The target is a bacterial DUF4442 domain-containing protein. The site in question spans its N-terminal helical region, a second helix, a short strand and nearby loops, with hydrophobic side chains interspersed among charged ones.

Target sequence: MPLPTELARHLTEEKIAFVQRSGLRAEVLEPGYVRLRMPGAGNENHIGSMYAGALFTLAELPGGALFLTSFDSARFYPIVKEMTLRFRRPAKGDIRVEARLDAERIRQLETEAGERGKAEYSLELQLTDEQGEVVAESAALYQLRSHARP

Starting nanobody: QVQLVETGGGLVQPGGSLRLSCTASGFTIGDAEMNWVRQAPGKGLEWLSLIEKKNGKKSYADSVKGRFTISRDNAKNTLYLQMNSLQPDDTAVYFCARSIYLNEGGGLIARTHWGQGTQVTVSS

Structure prediction before any mutation:
């Protein structure tokens, strides 16, 4: 079963020390949908735009957060196989990202990973500023894997 | 192998109290983040409380804050949930859960081990 929302929030916001220090917040955590926000304050580069490492962090976390809300972590875990981040324009202020997987796709992935030990999926995401402008784009390839039973 | 066994559930009248126990084997409970979660009839999982590994910092959902207390006894390898002022809407199956953080590929990964659950019924 997917984790309860408040546990998923705790894990997303507080369990990676770098993420906690960044002030990143999970604004929405639901089965099949997450929205995360990286605050601009405290994450600026030397000219006042968001530091590229903070943008990468924001782009990388939705895969894990979506996993926590949507997949059975007692049976499965994700690994990221590759990720690219393309910078489009200076990131000013708070930056947000949304990630979606529909319920049928989640079911298909769990079935395949249960039967074959693994299943692959992609997330292509847009990072947006407070005006809705895309400041960066990411593409990531994940593999959902079965745990070895303890 | 990891096992979690919950005990202490039962029937209680409104306003009553129960203490749930979760006995762990296959790992040292003080080295893990431990959770209580419940599932009411016809509802999804509701997180109630956690206790952090080592430092023992406790967190509670708003719905149970002030009424429920999480604790652990490392010598007995046992997690507890003291539940006071129980009401009919606390009726649920209560689970303890261990979370483990797996760091592969740089992302956030958790593996969760669950007990089988114990039924708590609050009715007149």
């Amino acid at each position: 079963m997917p984790l309860p929302t408040e546990l998923a929030r705790h894990l997303t916001e507080e369990k990676i020390a770098f993420v906690q220090r960044s002030g990143l917040r999970a604004e929405v955590l639901e089965p099949g949908y997450v929205r995360l926000r990286m605050p601009g304050a405290g994450n600026e580069n030397h000219i006042g735009s968001m530091y590229a490492g903070a943008l990468f962090t924001l782009a990388e976390l939705p895969g894990g957060a979506l996993f926590l809300t949507s997949f059975d972590s007692a049976r499965f875990y994700p690994i990221v196989k590759e990720m690219t981040l393309r910078f489009r324009r200076p990131a000013k202020g708070d930056i947000r990202v949304e990630a979606r997987l529909d319920a049928e796709r989640i079911r298909q992935l769990e079935t395949e990973a249960g039967e074959r030990g693994k299943a692959e999926y992609s997330l292509e995401l847009q990072l947006t500023d407070e005006q809705g402008e895309v400041v960066a784009e990411s593409a990531a390839l994940y593999q959902l894997r079965s745990h070895a039973r303890p | 192998q990891v096992q979690l066994v919950e005990t202490g559930g039962g029937l209680v009248q409104p306003g009553g109290s129960l203490r749930l126990s979760c006995t762990a084997s296959g790992f040292t409970i003080g080295d893990a983040e431990m959770n209580w979660v419940r599932q009411a009839p016809g509802k999804g999982l509701e997180w109630l409380s956690l206790i952090e590994k080592k430092n023992g910092k406790k967190s509670y959902a708003d719905s149970v804050k002030g009424r429920f207390t999480i604790s652990r006894d490392n010598a007995k390898n046992t997690l507890y949930l003291q539940m006071n002022s129980l009401q009919p809407d606390d009726t649920a199956v209560y689970f303890c859960a261990r979370s483990i953080y797996l760091n592969e590929g740089g992302g956030l990964i958790a593996r969760t081990h669950w007990g089988q659950g114990t039924q708590v019924t609050v009715s007149s």

Residues are numbered sequentially along each chain, not by an antibody scheme, and every mutation is in the binder. All structures and all verdicts on binding come from prediction rather than measurement. Each variant is compared with the reference, the best design so far. Initially that is the starting nanobody, which has no reliably modelled pose.

What does A110->L, a larger hydrophobic side chain in CDR3, do? Predicted binding is essentially unchanged, and the start remains the reference. Neither version docks convincingly, so there are no contacts to interpret.

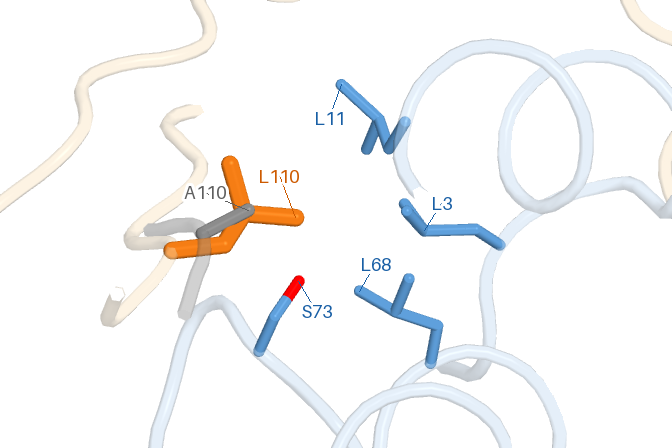
A110->L near target L3, L11, L68 and S73, with the old side chain gray, the new one orange and target residues blue. Dashes in these pictures mark polar contacts in a single prediction; the text follows the consensus of the predictions, so the two can differ.

How about E33->D in CDR1 together with E104->K in CDR3? This variant ranks higher and becomes the reference. A definite pose emerges, with D33 forming a salt bridge to target K15 and K104 lying against target Y77 and I79. The shorter acid, the charge reversal or both could be responsible.

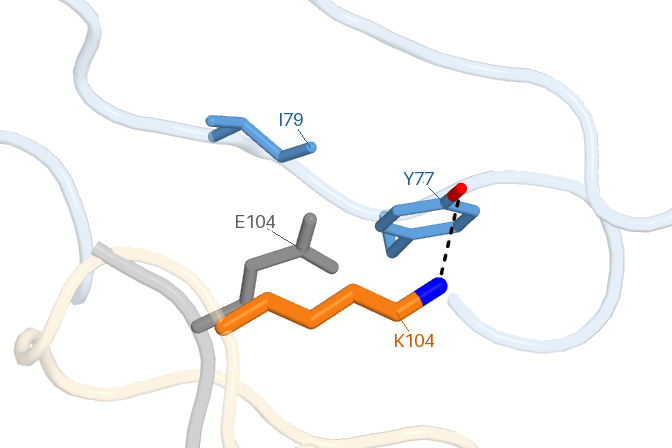
E104->K beside target Y77 and I79.

What follows from reversing a CDR3 charge with R111->E? Computed binding goes down. The arginine rests against target H147 and hydrogen-bonds to it, whereas the glutamate variant cannot be placed reliably. A shorter, negative side chain appears to suit this spot poorly.

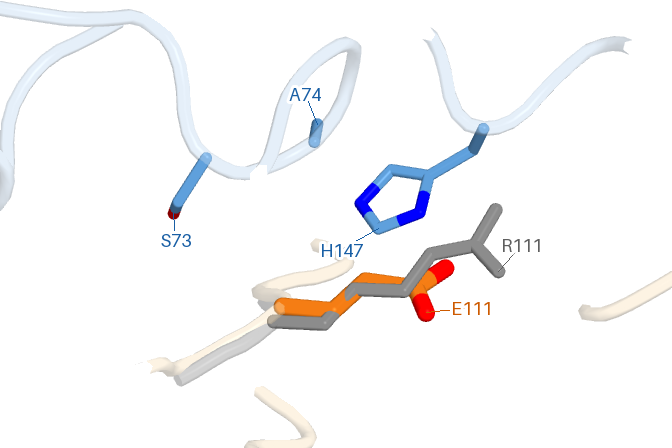
R111->E with target S73, A74 and H147.

And R111->H at the same position? It ranks about level, so arginine stays. Histidine keeps the contact with target H147, touches target A74 and hydrogen-bonds to its backbone. Elsewhere, CDR3 gains backbone hydrogen bonds to target E60, G64 and V80, while binder L108 loses target T12, G64 and L68. These changes may offset each other.

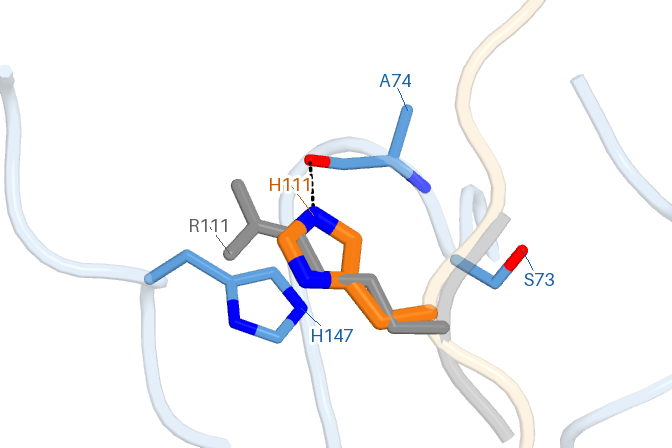
R111->H with target S73, A74 and H147.

How does the complex respond to D33->S? Predicted binding is reduced. Neutral serine cannot reproduce the salt bridge to target K15, and the pose becomes uncertain, which suggests that the charge pair helps position the nanobody.

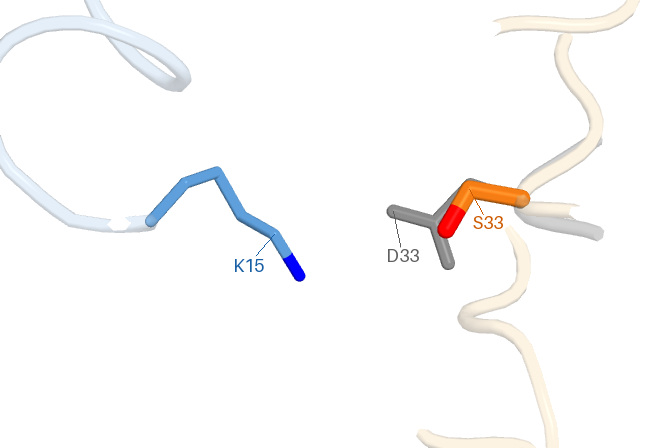
D33->S beside target K15.

What happens when N35->I replaces a CDR1 amide with a branched hydrocarbon? Computed binding goes up sharply, giving a new reference. Both residues contact target L7, but isoleucine probably makes a better neighbour for leucine, having no polar group to bury. The gain comes even though binder V37 loses target P4 and binder L50 loses target H10.

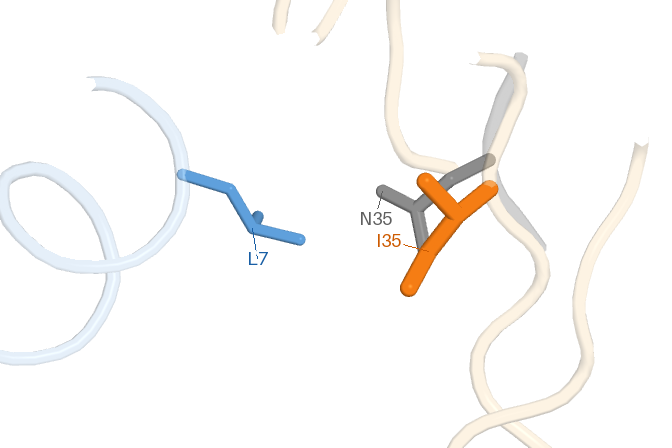
N35->I beside target L7.

Where does the CDR3 pair R111->K and T112->S land? It ranks far lower. Lysine still touches target H147. Serine hydrogen-bonds to the backbone of target S73 but lacks threonine's packing against that residue and target L3. Binder K104 also loses target Y77, and binder L108 loses target I16 and L68. This variant alone cannot separate the two mutations.

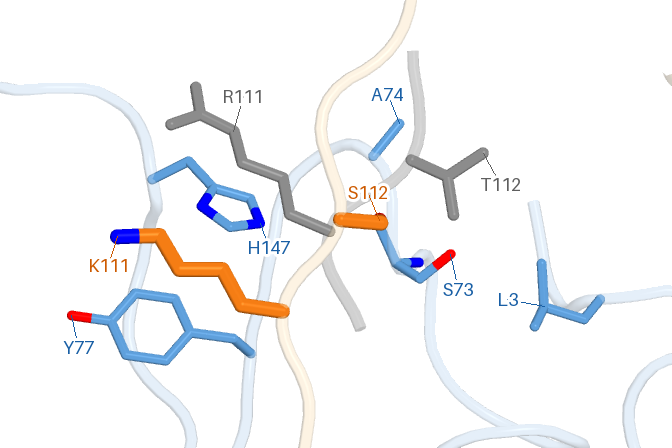
R111->K and T112->S among target L3, S73, A74, Y77 and H147.

What comes of combining Y101->F and K104->S in CDR3? Predicted binding is improved, and both are carried forward. Without its hydroxyl, the ring at 101 contacts target L11 as well as K15. S104 only grazes target V80, and both it and binder L102 lose target Y77, while binder L108 reaches target K15. Better hydrophobic packing by the ring is plausible, though neither mutation is isolated.

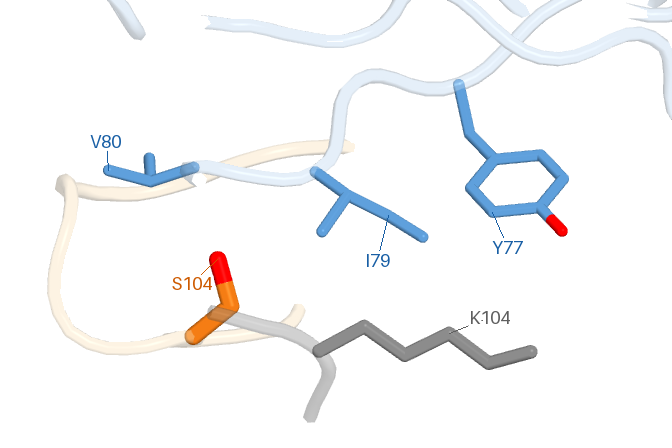
K104->S near target Y77, I79 and V80.

How does L50->N in CDR2 fare alongside G106->Y in CDR3? The variant ranks worse. L50 brushes target H10 and L11, and asparagine brushes only H10. Tyrosine meets target V80, but the glycine's backbone hydrogen bond to target E60 disappears. The cost may lie in added polarity at 50, a more constrained loop at 106, or both.

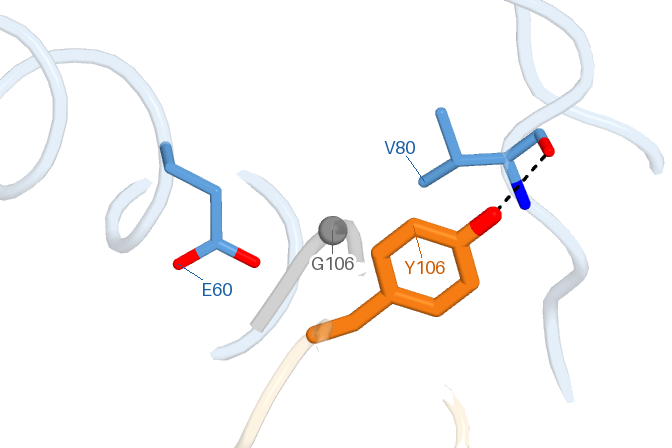
G106->Y with target E60 and V80.

What if L108->E puts a charge into CDR3? The mutation is predicted to destabilize the complex. Leucine lies against target L11 and K15, whereas glutamate finds no lasting partner and the pose moves. New hydrogen bonds form elsewhere, but binder E52 loses its salt bridge to target K15 and binder I109 leaves target P78. Despite the nearby lysine, this position seems to need a nonpolar residue.

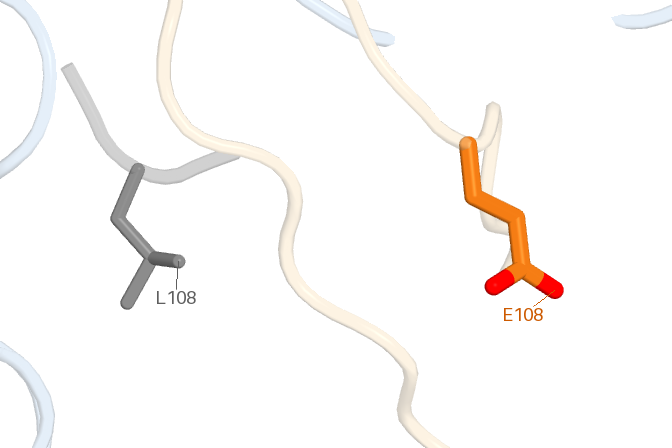
L108->E, with the old binder laid onto the new pose and no target residue near enough to draw.

Which way does S59->F in CDR2 move the prediction? Computed binding goes down. Both side chains touch target H10, but only serine hydrogen-bonds to it. Neither the ring nor a new contact between binder L45 and target P4 seems to repay that loss.

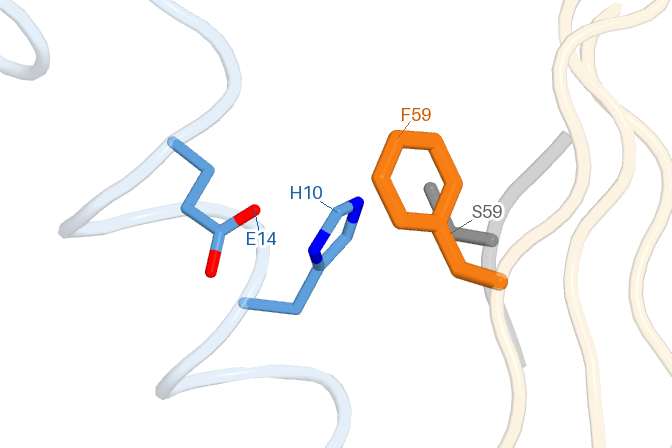
S59->F near target H10 and E14.

What does T112->S do by itself? Predicted binding is greatly reduced. Serine retains a hydrogen bond to target S73 and now touches target A74, but the backbone pairing and packing with S73 are gone. Threonine's extra methyl group may hold this stretch in register, and its removal could explain the earlier double mutation's drop.

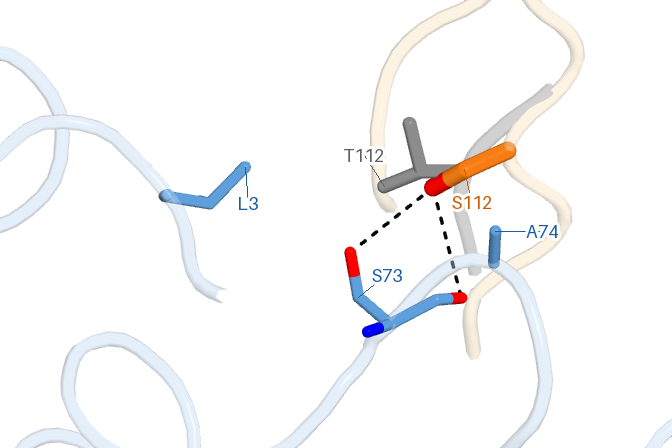
T112->S with target L3, S73 and A74.

Does adding a methyl group to CDR3 through G105->A matter? The ranking hardly moves, and the reference keeps glycine. A marginal contact with target E60 gives way to packing against target V80, with no evident net benefit.

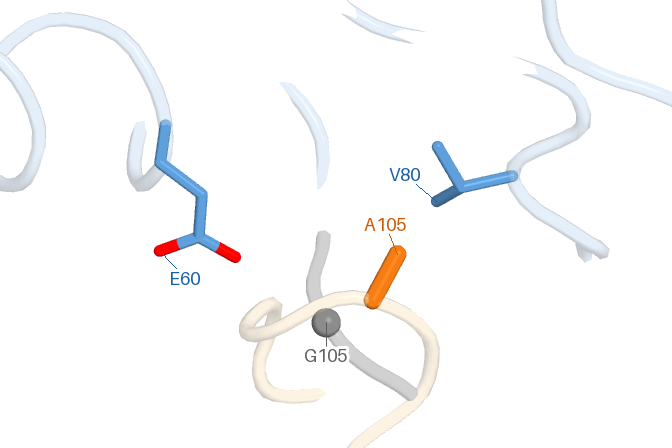
G105->A near target E60 and V80.

What about S99->I, at the base of CDR3? It ranks far higher and becomes the reference. Serine has no persistent target contact and isoleucine only skims target L7, so direct contact explains little. The effect may be to brace the loop: binder L102 regains target Y77, binder L108 trades target K15 for T12, and framework V37 regains target P4, although binder R111 loses its hydrogen bond to target H147.

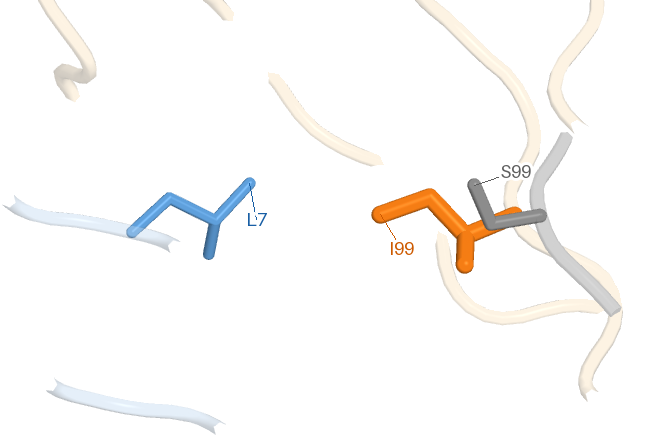
S99->I near target L7.

How does the hydrophobic exchange L108->M turn out? Computed binding goes down steeply. Leucine now nestles among target L11, T12, I16, L61, G64, A65 and L68. Methionine adds target K15 but loses T12, L61, G64 and A65, and framework contacts with target L3 and P4 also slip. The pocket apparently favors leucine's branched shape over a longer, flexible chain.

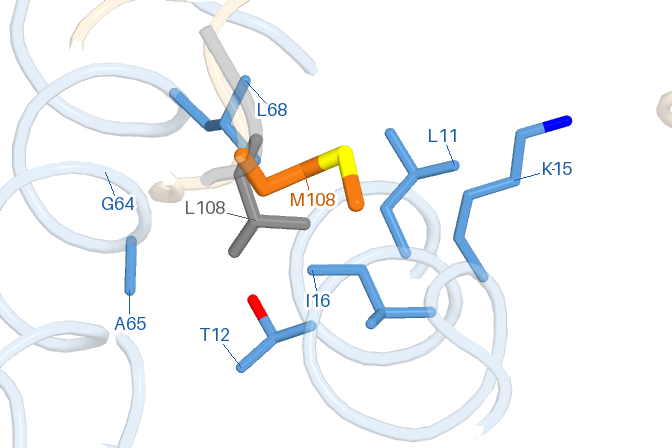
L108->M among target L11, T12, K15, I16, G64, A65 and L68.

And if F101->L exchanges the aromatic ring for an aliphatic side chain? The variant ranks far worse. Leucine still contacts target L11 and K15, yet binder L102 loses target Y77, binder V37 loses target P4, and binder L108 moves from target T12 back to K15. The broad ring may support the surrounding interface in a way leucine cannot.

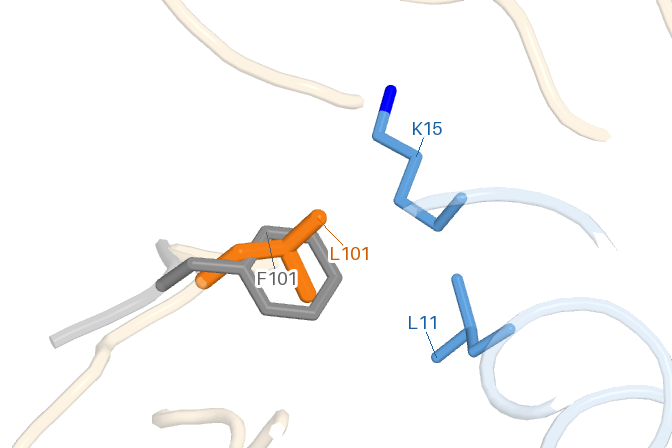
F101->L beside target L11 and K15.

The best design overall is the S99->I variant, which also carries E33->D, N35->I, Y101->F and, by way of lysine, E104->S. It ranks far higher than the start and has a confidently predicted interface.

Its sequence is: QVQLVETGGGLVQPGGSLRLSCTASGFTIGDADMIWVRQAPGKGLEWLSLIEKKNGKKSYADSVKGRFTISRDNAKNTLYLQMNSLQPDDTAVYFCARIIFLNSGGGLIARTHWGQGTQVTVSS

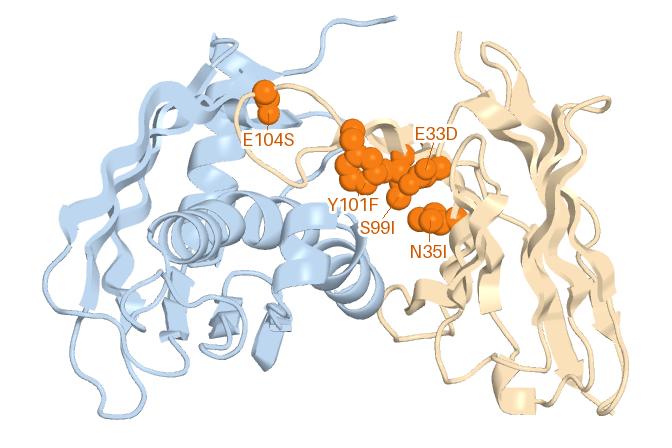
The whole final complex, with the target pale blue, the binder pale orange and side chains that differ from the start as orange spheres.

What, then, does this target want? The predictions favor well-fitted hydrophobic side chains against its helices: leucine at binder position 108 in the pocket between them, phenylalanine at 101 against target L11 and K15, and isoleucines at 35 and 99 near target L7. Framework V37, L45, W47 and W114 cover the target's N-terminal stretch.

Around that core, they favor specific polar partners. Binder D33 and E52 pair with target K15, binder S59 hydrogen-bonds to target H10, and binder T112 aligns with target S73. Binder S104 bonds to the target's backbone at P78 and V80, and either arginine or histidine at binder position 111 suits target H147.

In the binder, the predictions argue against acids at 108 or 111, losing the charge at 33, and replacing the hydroxyl at 59 with a phenyl ring. They also warn against swaps that look conservative: serine at 112, methionine at 108 and leucine at 101 each bring a large loss in predicted binding.